The target is CMP-N,N'-diacetyllegionaminic acid synthase from Paenibacillus.

Target sequence: MNILITVCGRRGSKGVKNKIVRTMNGYPLALYTFSIIDLLKKKSTDHIDVAVNTDSHELAQFSKVIQESIIVERDESLTGDYVSKFDVIKDTYVRVKELTAINYDMVVDLDITSPLRTLIDLQNVIEAKQNDSEMDVIFTVVKSRRSPYFNMVEEDGGSVRLINKSRYTARQQTPQSFDMNASIYAYSPYFLEHTNYLFDGKCGIVEMKDTLVLDIDSEEDFEWVEYIHKKIIEEDQGHKDIYSNINVMLHRNISLESGG

Starting minibinder sequence: GPSFDVSFGGKSQRMNPEELEDFREELMNAAMVNMVEISQDPSLSKATKAELFQLLTKMLAALEQNDFDTADDFANQIEDVLKAAQ

Predicted starting complex, target first:
């Protein structure tokens, strides 16, 4: 297969200052995403191109740990706080397709700010998309701890009401709900070219382990993600491999160690 | 609230805890950018790259302990090694 991996990040953000390069357990956050990409490229027989859409000097420099990555300068119209991830991924794909003249079979986006994932999670998304070409997009989720039918409420004219009207007495009675963790998206290229909204397509899901923090939006989220990461690398080889591979990438041209 | 006097790169600043954390992160980020740039620089010998990486690793360890004086000493040594490699 011809796979395009997109990594999108802008210099400014709300919540956490410069979070795409903020350090987590001694490394800039972005290097965790580049580490999983490096591991995938080492194990896959597919043709994999990597495109980084950014206006951040630091992110562009960090992407060099992935040999032959393509830097796509972030278009000014796509730098706003409310610009959709879908629009950025679409722009990246269209511009990279023109540049490489490659007919990509799949576009896979990895979100820098949802770093608690493994190579197996990424492989599961790619495999699921490959095995079901009728799905326009497959993205990662975790099972919700809340339900819009049981214990999620919205404001209603000075009071609150249940988001979805129902009379369930236990969450286990409700339709299964999922939280999108914003971590991995696999798109059909045709869908990206011809639509403007994620949920206008057929959406499939791949369930990931619930890490209790879905993405990083605040300083508190960052502290929790860092704490969870320190623990999970002691217990899970998949997360430990990604962490260890960051050092391998940084030393690649320094020590010519044979594969071990 | 508490405040800290921080000296680095010939500059001295008074910082609250949040500013101190932000400054530490900025310096750690810059050190990591330097590691990537050095690893990709074809004009540097492997011996020079290895020396710079040792210094950068020590600088990062100092920053993790909020030891900005020690980190500054390593930053100066890194600059000296780079100048000598010209």
């Amino acid at each position: 297969m011809n796979i395009l991996i997109t990594v999108c990040g802008r210099r400014g953000s709300k919540g956490v200052k410069n979070k795409i390069v903020r350090t987590m357990n001694g490394y800039p956050l972005a290097l965790y995403t580049f580490s999983i990409i490096d591991l995938l490229k080492k194990k896959s027989t597919d043709h994999i191109d990597v495109a980084v859409n950014t206006d951040s000097h630091e992110l562009a420099q960090f992407s060099k740990v992935i040999q032959e990555s393509i830097i796509v300068e972030r278009d000014e119209s796509l730098t706003g706080d409310y610009v959709s991830k879908f629009d950025v991924i679409k722009d990246t794909y269209v511009r990279v397709k023109e540049l490489t003249a490659i007919n990509y079979d799949m576009v896979v986006d990895l979100d820098i700010t949802s770093p608690l994932r493994t190579l197996i999670d990424l492989q599961n998304v790619i495999e699921a998309k490959q095995n079901d070409s009728e799905m326009d997009v497959i993205f990662t989720v975790v099972k919700s701890r809340r339900s819009p039918y049981f214990n999620m409420v919205e404001e209603d004219g000075g009071s609150v009401r249940l988001i979805n009207k129902s009379r369930y007495t236990a969450r286990q009675q409700t339709p299964q709900s999922f939280d999108m963790n914003a971590s991995i998206y696999a798109y059909s290229p045709y869908f990206l070219e011809h639509t403007n909204y994620l949920f206008d397509g057929k959406c499939g899901i791949v369930e990931m382990k619930d890490t209790l923090v879905l993405d990083i939006d605040s300083e508190e989220d960052f502290e929790w993600v860092e704490y969870i990461h320190k623990k999970i690398i002691e217990e899970d080889q998949g997360h430990k491999d990604i962490y260890s591979n960051i050092n391998v990438m940084l030393h690649r041209n320094i020590s010519l160690e044979s594969g071990g | 609230g508490p405040s800290f006097d921080v000296s680095f790169g010939g500059k001295s600043q008074r910082m609250n805890p949040e500013e101190l954390e932000d400054f530490r992160e900025e310096l750690m980020n810059a050190a990591m950018v330097n590691m990537v740039e050095i690893s990709q620089d074809p004009s540097l010998s492997k011996a020079t790259k290895a020396e710079l990486f040792q210094l950068l690793t020590k600088m990062l360890a100092a920053l993790e302990q909020n030891d900005f004086d020690t980190a500054d000493d390593f930053a100066n040594q890194i600059e000296d090694v780079l100048k000598a490699a010209q």

Every structure here is a prediction, and every outcome comes from comparing predicted interfaces, with nothing measured in the laboratory.

## Variant 1: Glu64Trp

Glu64, in the binder's second helix, only grazes the target's Gly26. With tryptophan in its place, the variant ranks far lower than the parent sequence, meaning the best design so far, and is set aside. The binder can no longer be placed on the target with confidence, so there are no reliable new contacts to read. The bulky indole may not fit at this edge of the interface.

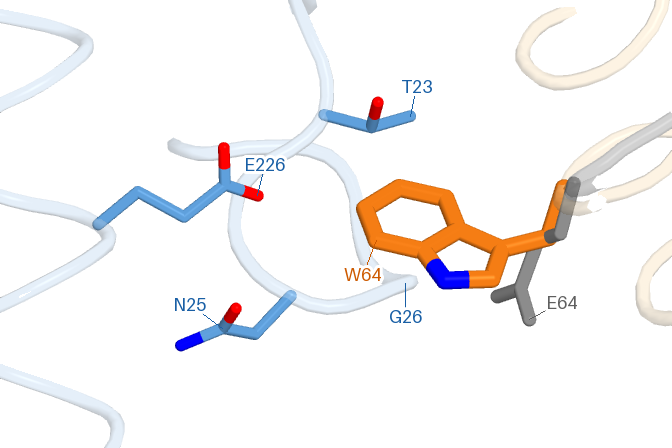
Glu64Trp, with the old side chain in gray, the new one in orange, and target residues Thr23, Asn25, Gly26 and Glu226 in blue. Each close-up shows one of several predicted models, with close polar atoms joined by dashes; the text goes by what most predictions agree on, which may be fewer bonds.

## Variant 2: Glu64Phe

The same glutamate, lightly touching target Gly26, now becomes phenylalanine. Predicted affinity is again far lower, and Glu64 stays. This complex is also too uncertain to interpret. The shared result suggests that the position dislikes large rings or benefits from a negative charge, though the glutamate's slight contact does not explain so large an effect.

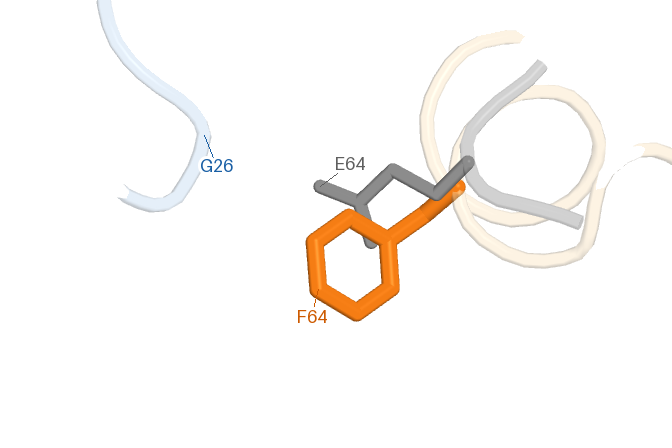
Glu64Phe beside the target's Gly26.

## Variant 3: Lys49Tyr

Lys49, in the binder's second helix, rests against target Ile254. Substituting tyrosine is predicted to be harmless but brings no gain, so the parent sequence stands. The tyrosine keeps the Ile254 contact and hydrogen-bonds to the backbone of target Leu250. Elsewhere, packing is lost between binder Glu25 and target Thr23, and between binder Met32 and target Tyr27. The gain and the losses may cancel.

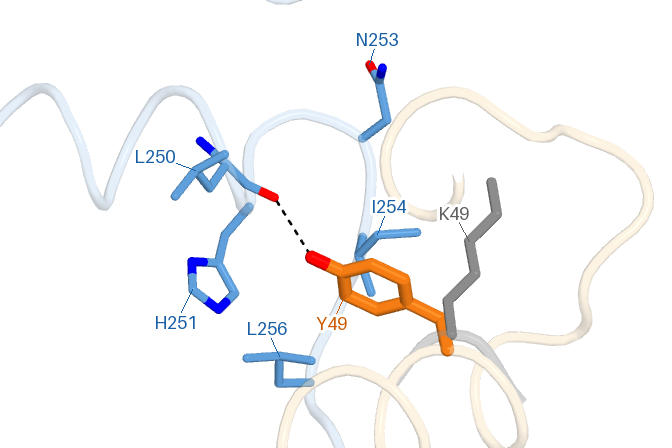
Lys49Tyr with target residues Leu250, His251, Asn253, Ile254 and Leu256.

## Variant 4: Asn29Ala

In the binder's first helix, Asn29 lies against target Val21 and hydrogen-bonds to its backbone. Trimming it to alanine leaves the ranking about the same, and the substitution is not kept. Alanine still touches Val21 but loses the hydrogen bond. That bond seems to contribute little overall, perhaps because an amide must give up bonds to water in order to make it.

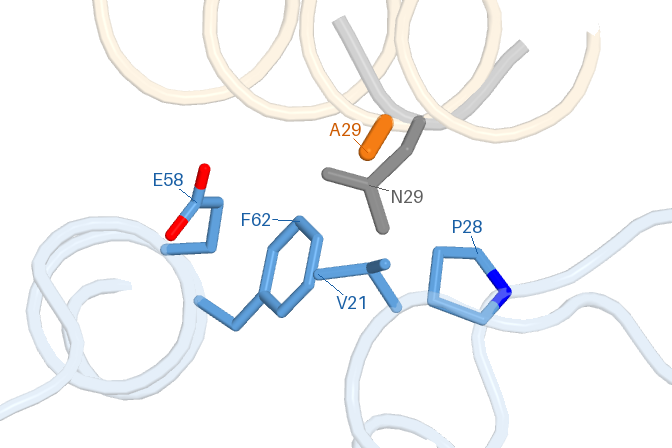
Asn29Ala with the target's Val21, Pro28, Glu58 and Phe62.

## Variant 5: Phe53Gln

Phe53, in the binder's second helix, meets the target's Leu250, His251 and Ile254. The glutamine variant is predicted to bind about as well as the parent sequence, which is retained. Glutamine touches only His251, while binder Met35 picks up a contact with Leu250. The ring appears dispensable, possibly helped here by the methionine covering some of the vacated surface.

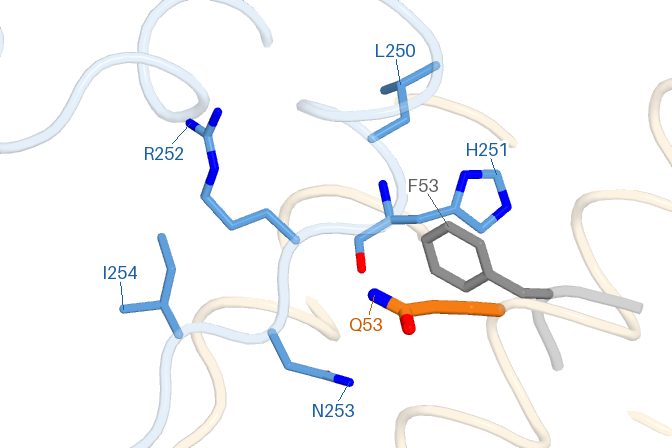
Phe53Gln alongside the target segment from Leu250 to Ile254.

## Variant 6: Gln40Asn

Gln40, in the binder's first helix, makes only glancing contact with target Lys64 and Asn253. Asparagine offers the same amide on a side chain one carbon shorter. This variant ranks higher and becomes the parent sequence. Asn40 hydrogen-bonds to the backbone of Lys64 and to Asn253. The shorter side chain probably holds the amide at a better distance from these partners, and it has less flexibility to lose on binding.

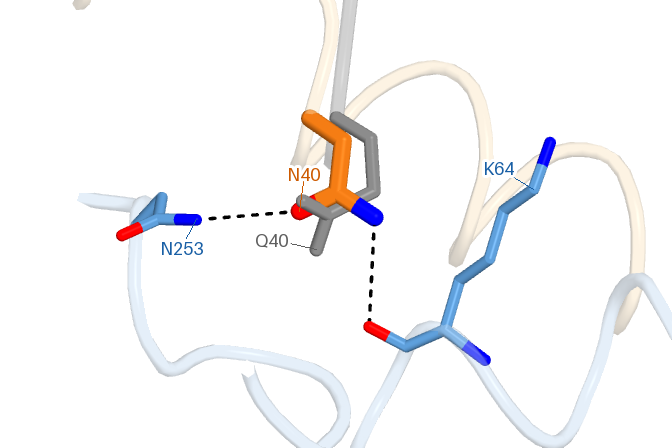
Gln40Asn with target residues Lys64 and Asn253.

## Variant 7: Met32Lys

Met32, in the binder's first helix, nestles against the target's Tyr27, Pro28 and Phe62. Replacing it with lysine is predicted to be very harmful, and methionine stays. The prediction yields no dependable arrangement of the complex. Lysine is long and flexible like methionine, so the likely trouble is its charged tip, which is costly to pull out of water and bury among nonpolar rings.

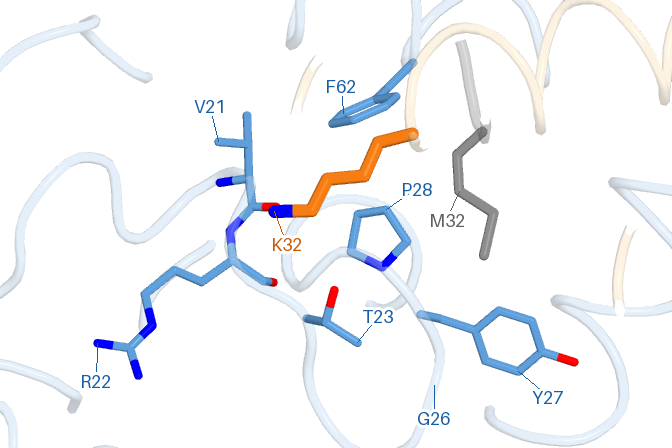
Met32Lys with nearby target residues, including Tyr27, Pro28 and Phe62.

## Variant 8: Asn29Ile

Binder Asn29, which touches target Val21 and bonds to its backbone, is now exchanged for isoleucine. Predicted affinity is far higher, and the substitution joins Gln40Asn in the parent sequence. Ile29 contacts both Val21 and target Phe62. The hydrogen bond is gone, as is a salt bridge between binder Glu21 and target Arg22.

Alanine also removed the amide, with no gain. The benefit therefore probably comes from a nonpolar side chain large enough to fill the space between Val21 and Phe62.

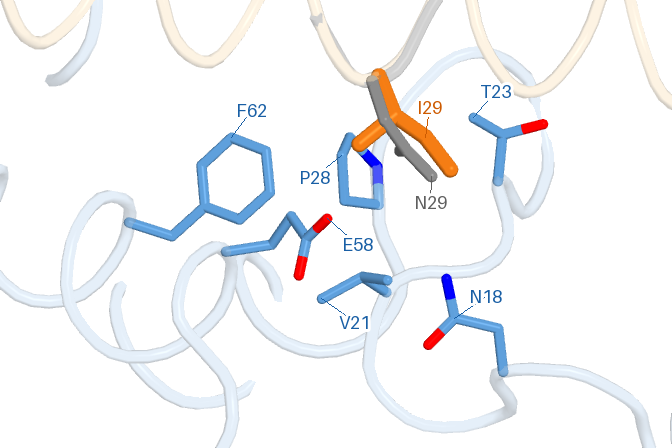
Asn29Ile among target residues including Val21, Pro28, Glu58 and Phe62.

## Variant 9: Glu25Asp

Glu25, in the binder's first helix, sits against target Thr23 and hydrogen-bonds to both its backbone and its side chain. Shortening it to aspartate makes little difference to predicted affinity, and the parent sequence keeps glutamate. Aspartate preserves these interactions and also touches target Arg22. What seems to matter is a carboxylate within reach of Thr23, which either length can supply.

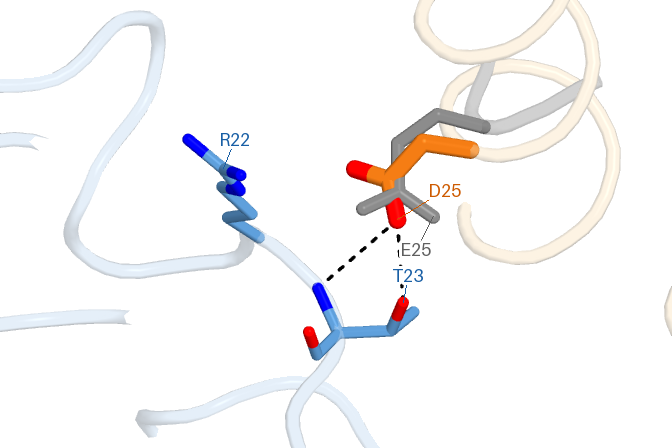
Glu25Asp next to the target's Arg22 and Thr23.

## Variant 10: Ser39Glu

Ser39, in the binder's first helix, uses its backbone to hydrogen-bond with target Asn253. With glutamate here the design is predicted to bind worse, so serine remains. Glu39 lies along target Arg252, Asn253 and Ile254, bonding to the backbone and side chain of Asn253. These richer contacts do not explain the decline. One possibility is that partly burying the charge costs more than the new bonds repay.

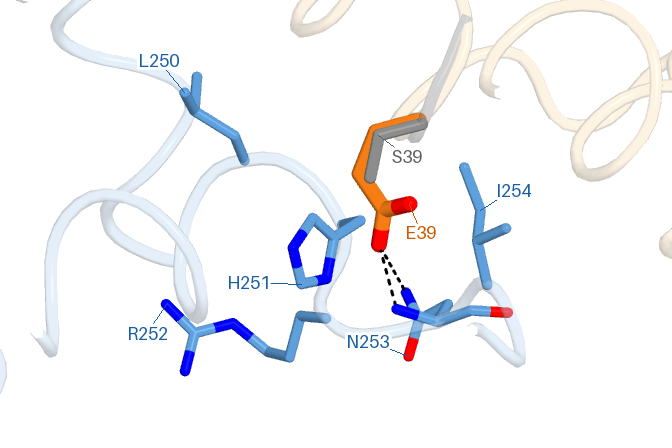
Ser39Glu with the target stretch from Leu250 to Ile254.

## Variant 11: Met32Asp

Aspartate replaces binder Met32, the residue lying against target Tyr27, Pro28 and Phe62. The variant ranks far lower and is dropped. Asp32 reaches Pro28 and Phe62 but not Tyr27, and binder Glu25 loses its packing and hydrogen bonds with target Thr23. Charges of both signs have now fared badly, which suggests that this patch needs a hydrophobic partner and that a mismatch can unsettle neighbouring contacts.

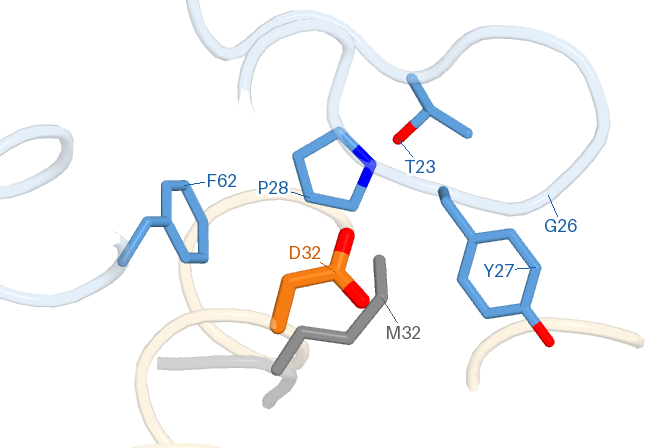
Met32Asp with target residues Thr23, Gly26, Tyr27, Pro28 and Phe62.

## Variant 12: Val33Tyr

In the current parent sequence, Val33 of the first helix contacts the target's Glu58, Gln61 and Phe62. A change to tyrosine is predicted to be harmful and is not adopted. Tyr33 touches and hydrogen-bonds to target His57 and retains Glu58 and Gln61, but leaves Phe62. Binder Val36 gains contact with Gln61, while binder Asp22 loses its salt bridge to target Lys17. The long ring may be unable to tuck in beside Phe62 as valine does, shifting the helix a little.

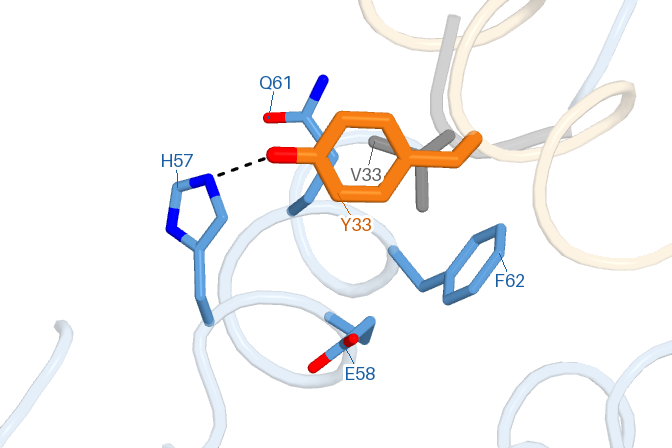
Val33Tyr with the target's His57, Glu58, Gln61 and Phe62.

## Variant 13: Asn40Met

Binder Asn40, hydrogen-bonded to the backbone of target Lys64, is changed to methionine. Predicted affinity is lower, so asparagine is kept. Methionine merely brushes target Lys64 and Asn253, much as the original glutamine did. Taken together, the residues tried here suggest that the position needs both a hydrogen-bonding group and a suitably short reach.

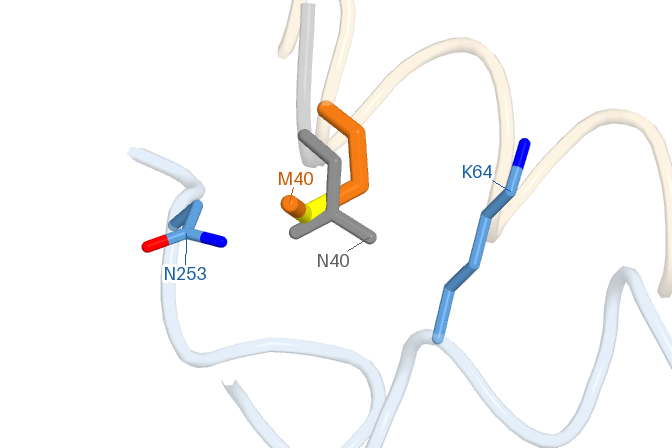
Asn40Met near target residues Lys64 and Asn253.

## Variant 14: Arg14Lys

Arg14, on the binder's second strand, has no consistent contact with the target. The lysine variant ranks about level with the parent sequence and is not carried forward. Lysine makes no lasting contact either, and a swap that preserves charge away from the interface probably disturbs very little.

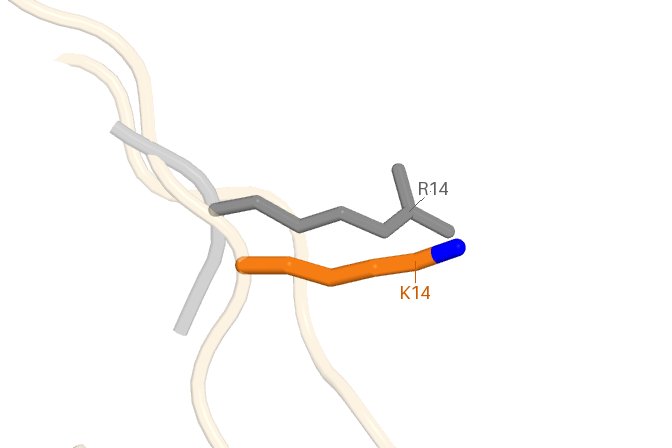
Arg14Lys, with no target residue near enough to be drawn.

## Variant 15: Glu25Tyr

Tyrosine takes the place of binder Glu25, which rests on target Thr23 and bonds to its backbone and side chain. The design is predicted to bind far worse, and glutamate stays. Tyr25 leaves Thr23, instead leaning on target Arg22 and hydrogen-bonding to the target backbone at Asn18 and Arg22. Binder Ile29 also gains contact with target Glu58. Since aspartate held on to Thr23 and was tolerated, the likely cause is the loss of those particular bonds, which the new ones apparently cannot replace.

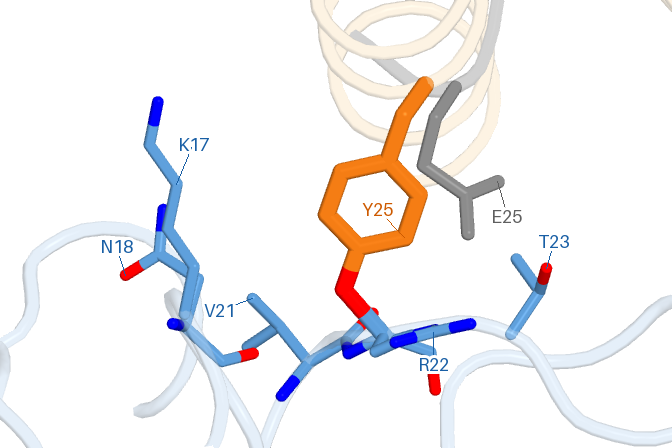
Glu25Tyr with target residues Lys17, Asn18, Val21, Arg22 and Thr23.

## Variant 16: Phe53Val

Binder Phe53, in contact with target Leu250, His251 and Ile254, is reduced to valine. The substitution is predicted to be harmless, though no improvement, and the parent sequence is unchanged. Valine keeps His251 and Ile254 but loses Leu250. With both a polar and a small nonpolar replacement tolerated, the ring's packing probably adds little.

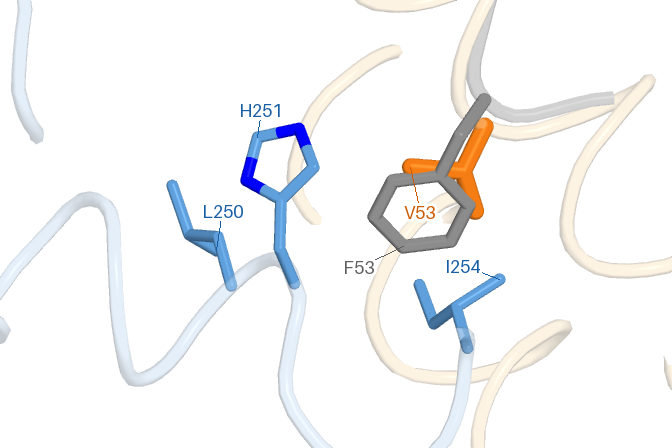
Phe53Val with the target's Leu250, His251 and Ile254.

## Variant 17: Met32Phe

Binder Met32, set against target Tyr27, Pro28 and Phe62, becomes phenylalanine. This substitution is predicted to be helpful and enters the parent sequence. Phe32 keeps those partners and also reaches target Leu250. Nearby, binder Met28 gains contact with target Thr23, and binder Ile29 with target Glu58. Unlike lysine or aspartate, phenylalanine keeps the site nonpolar, and its broad, rigid ring probably fills the space more fully than methionine.

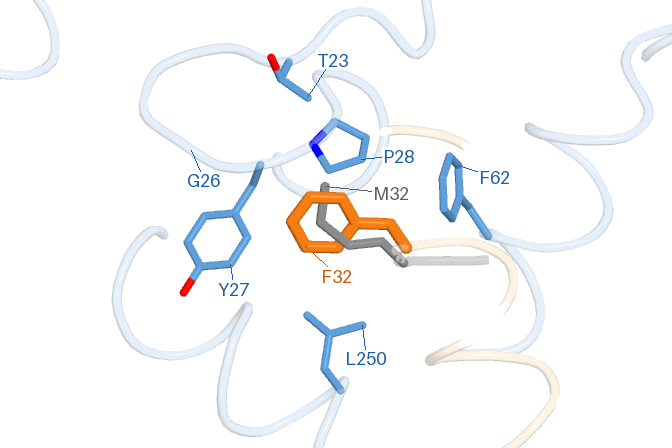
Met32Phe among target residues including Tyr27, Pro28, Phe62 and Leu250.

## What the target wants from a binder

The best design of the series carries Asn29Ile/Met32Phe/Gln40Asn. It ranks far higher than the starting design, and its interface is predicted with confidence.

Final sequence: GPSFDVSFGGKSQRMNPEELEDFREELMIAAFVNMVEISNDPSLSKATKAELFQLLTKMLAALEQNDFDTADDFANQIEDVLKAAQ

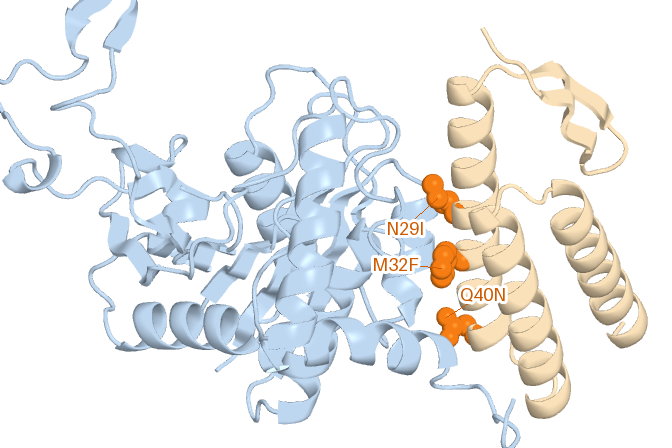
The whole final complex, with the target in pale blue, the binder in pale orange, and the Asn29Ile/Met32Phe/Gln40Asn side chains as orange spheres.

The predictions favor an interface carried by the binder's first helix, with a hydrophobic centre gathered around target Phe62. Binder position 29 does best with a sizeable nonpolar residue, isoleucine, that also reaches target Val21. Position 32 prefers phenylalanine, which spans the target's Tyr27, Pro28, Phe62 and Leu250. At position 33, compact valine is favored over tyrosine.

On either side of this centre, the predictions favor well-placed polar groups: glutamate or aspartate at binder position 25 to bond with target Thr23, and asparagine at position 40 to reach the backbone of target Lys64. Binder positions 14, 49 and 53 tolerate the substitutions tried, without benefiting from them.

The changes to avoid in the binder are, above all, a charge at position 32, tyrosine at 25 and a large aromatic residue in place of Glu64. Glutamate at 39, tyrosine at 33 and methionine at 40 carry smaller but clear predicted penalties. Added contacts alone are a poor guide, since the favored designs keep the hydrophobic centre filled while preserving the hydrogen bonds that flank it.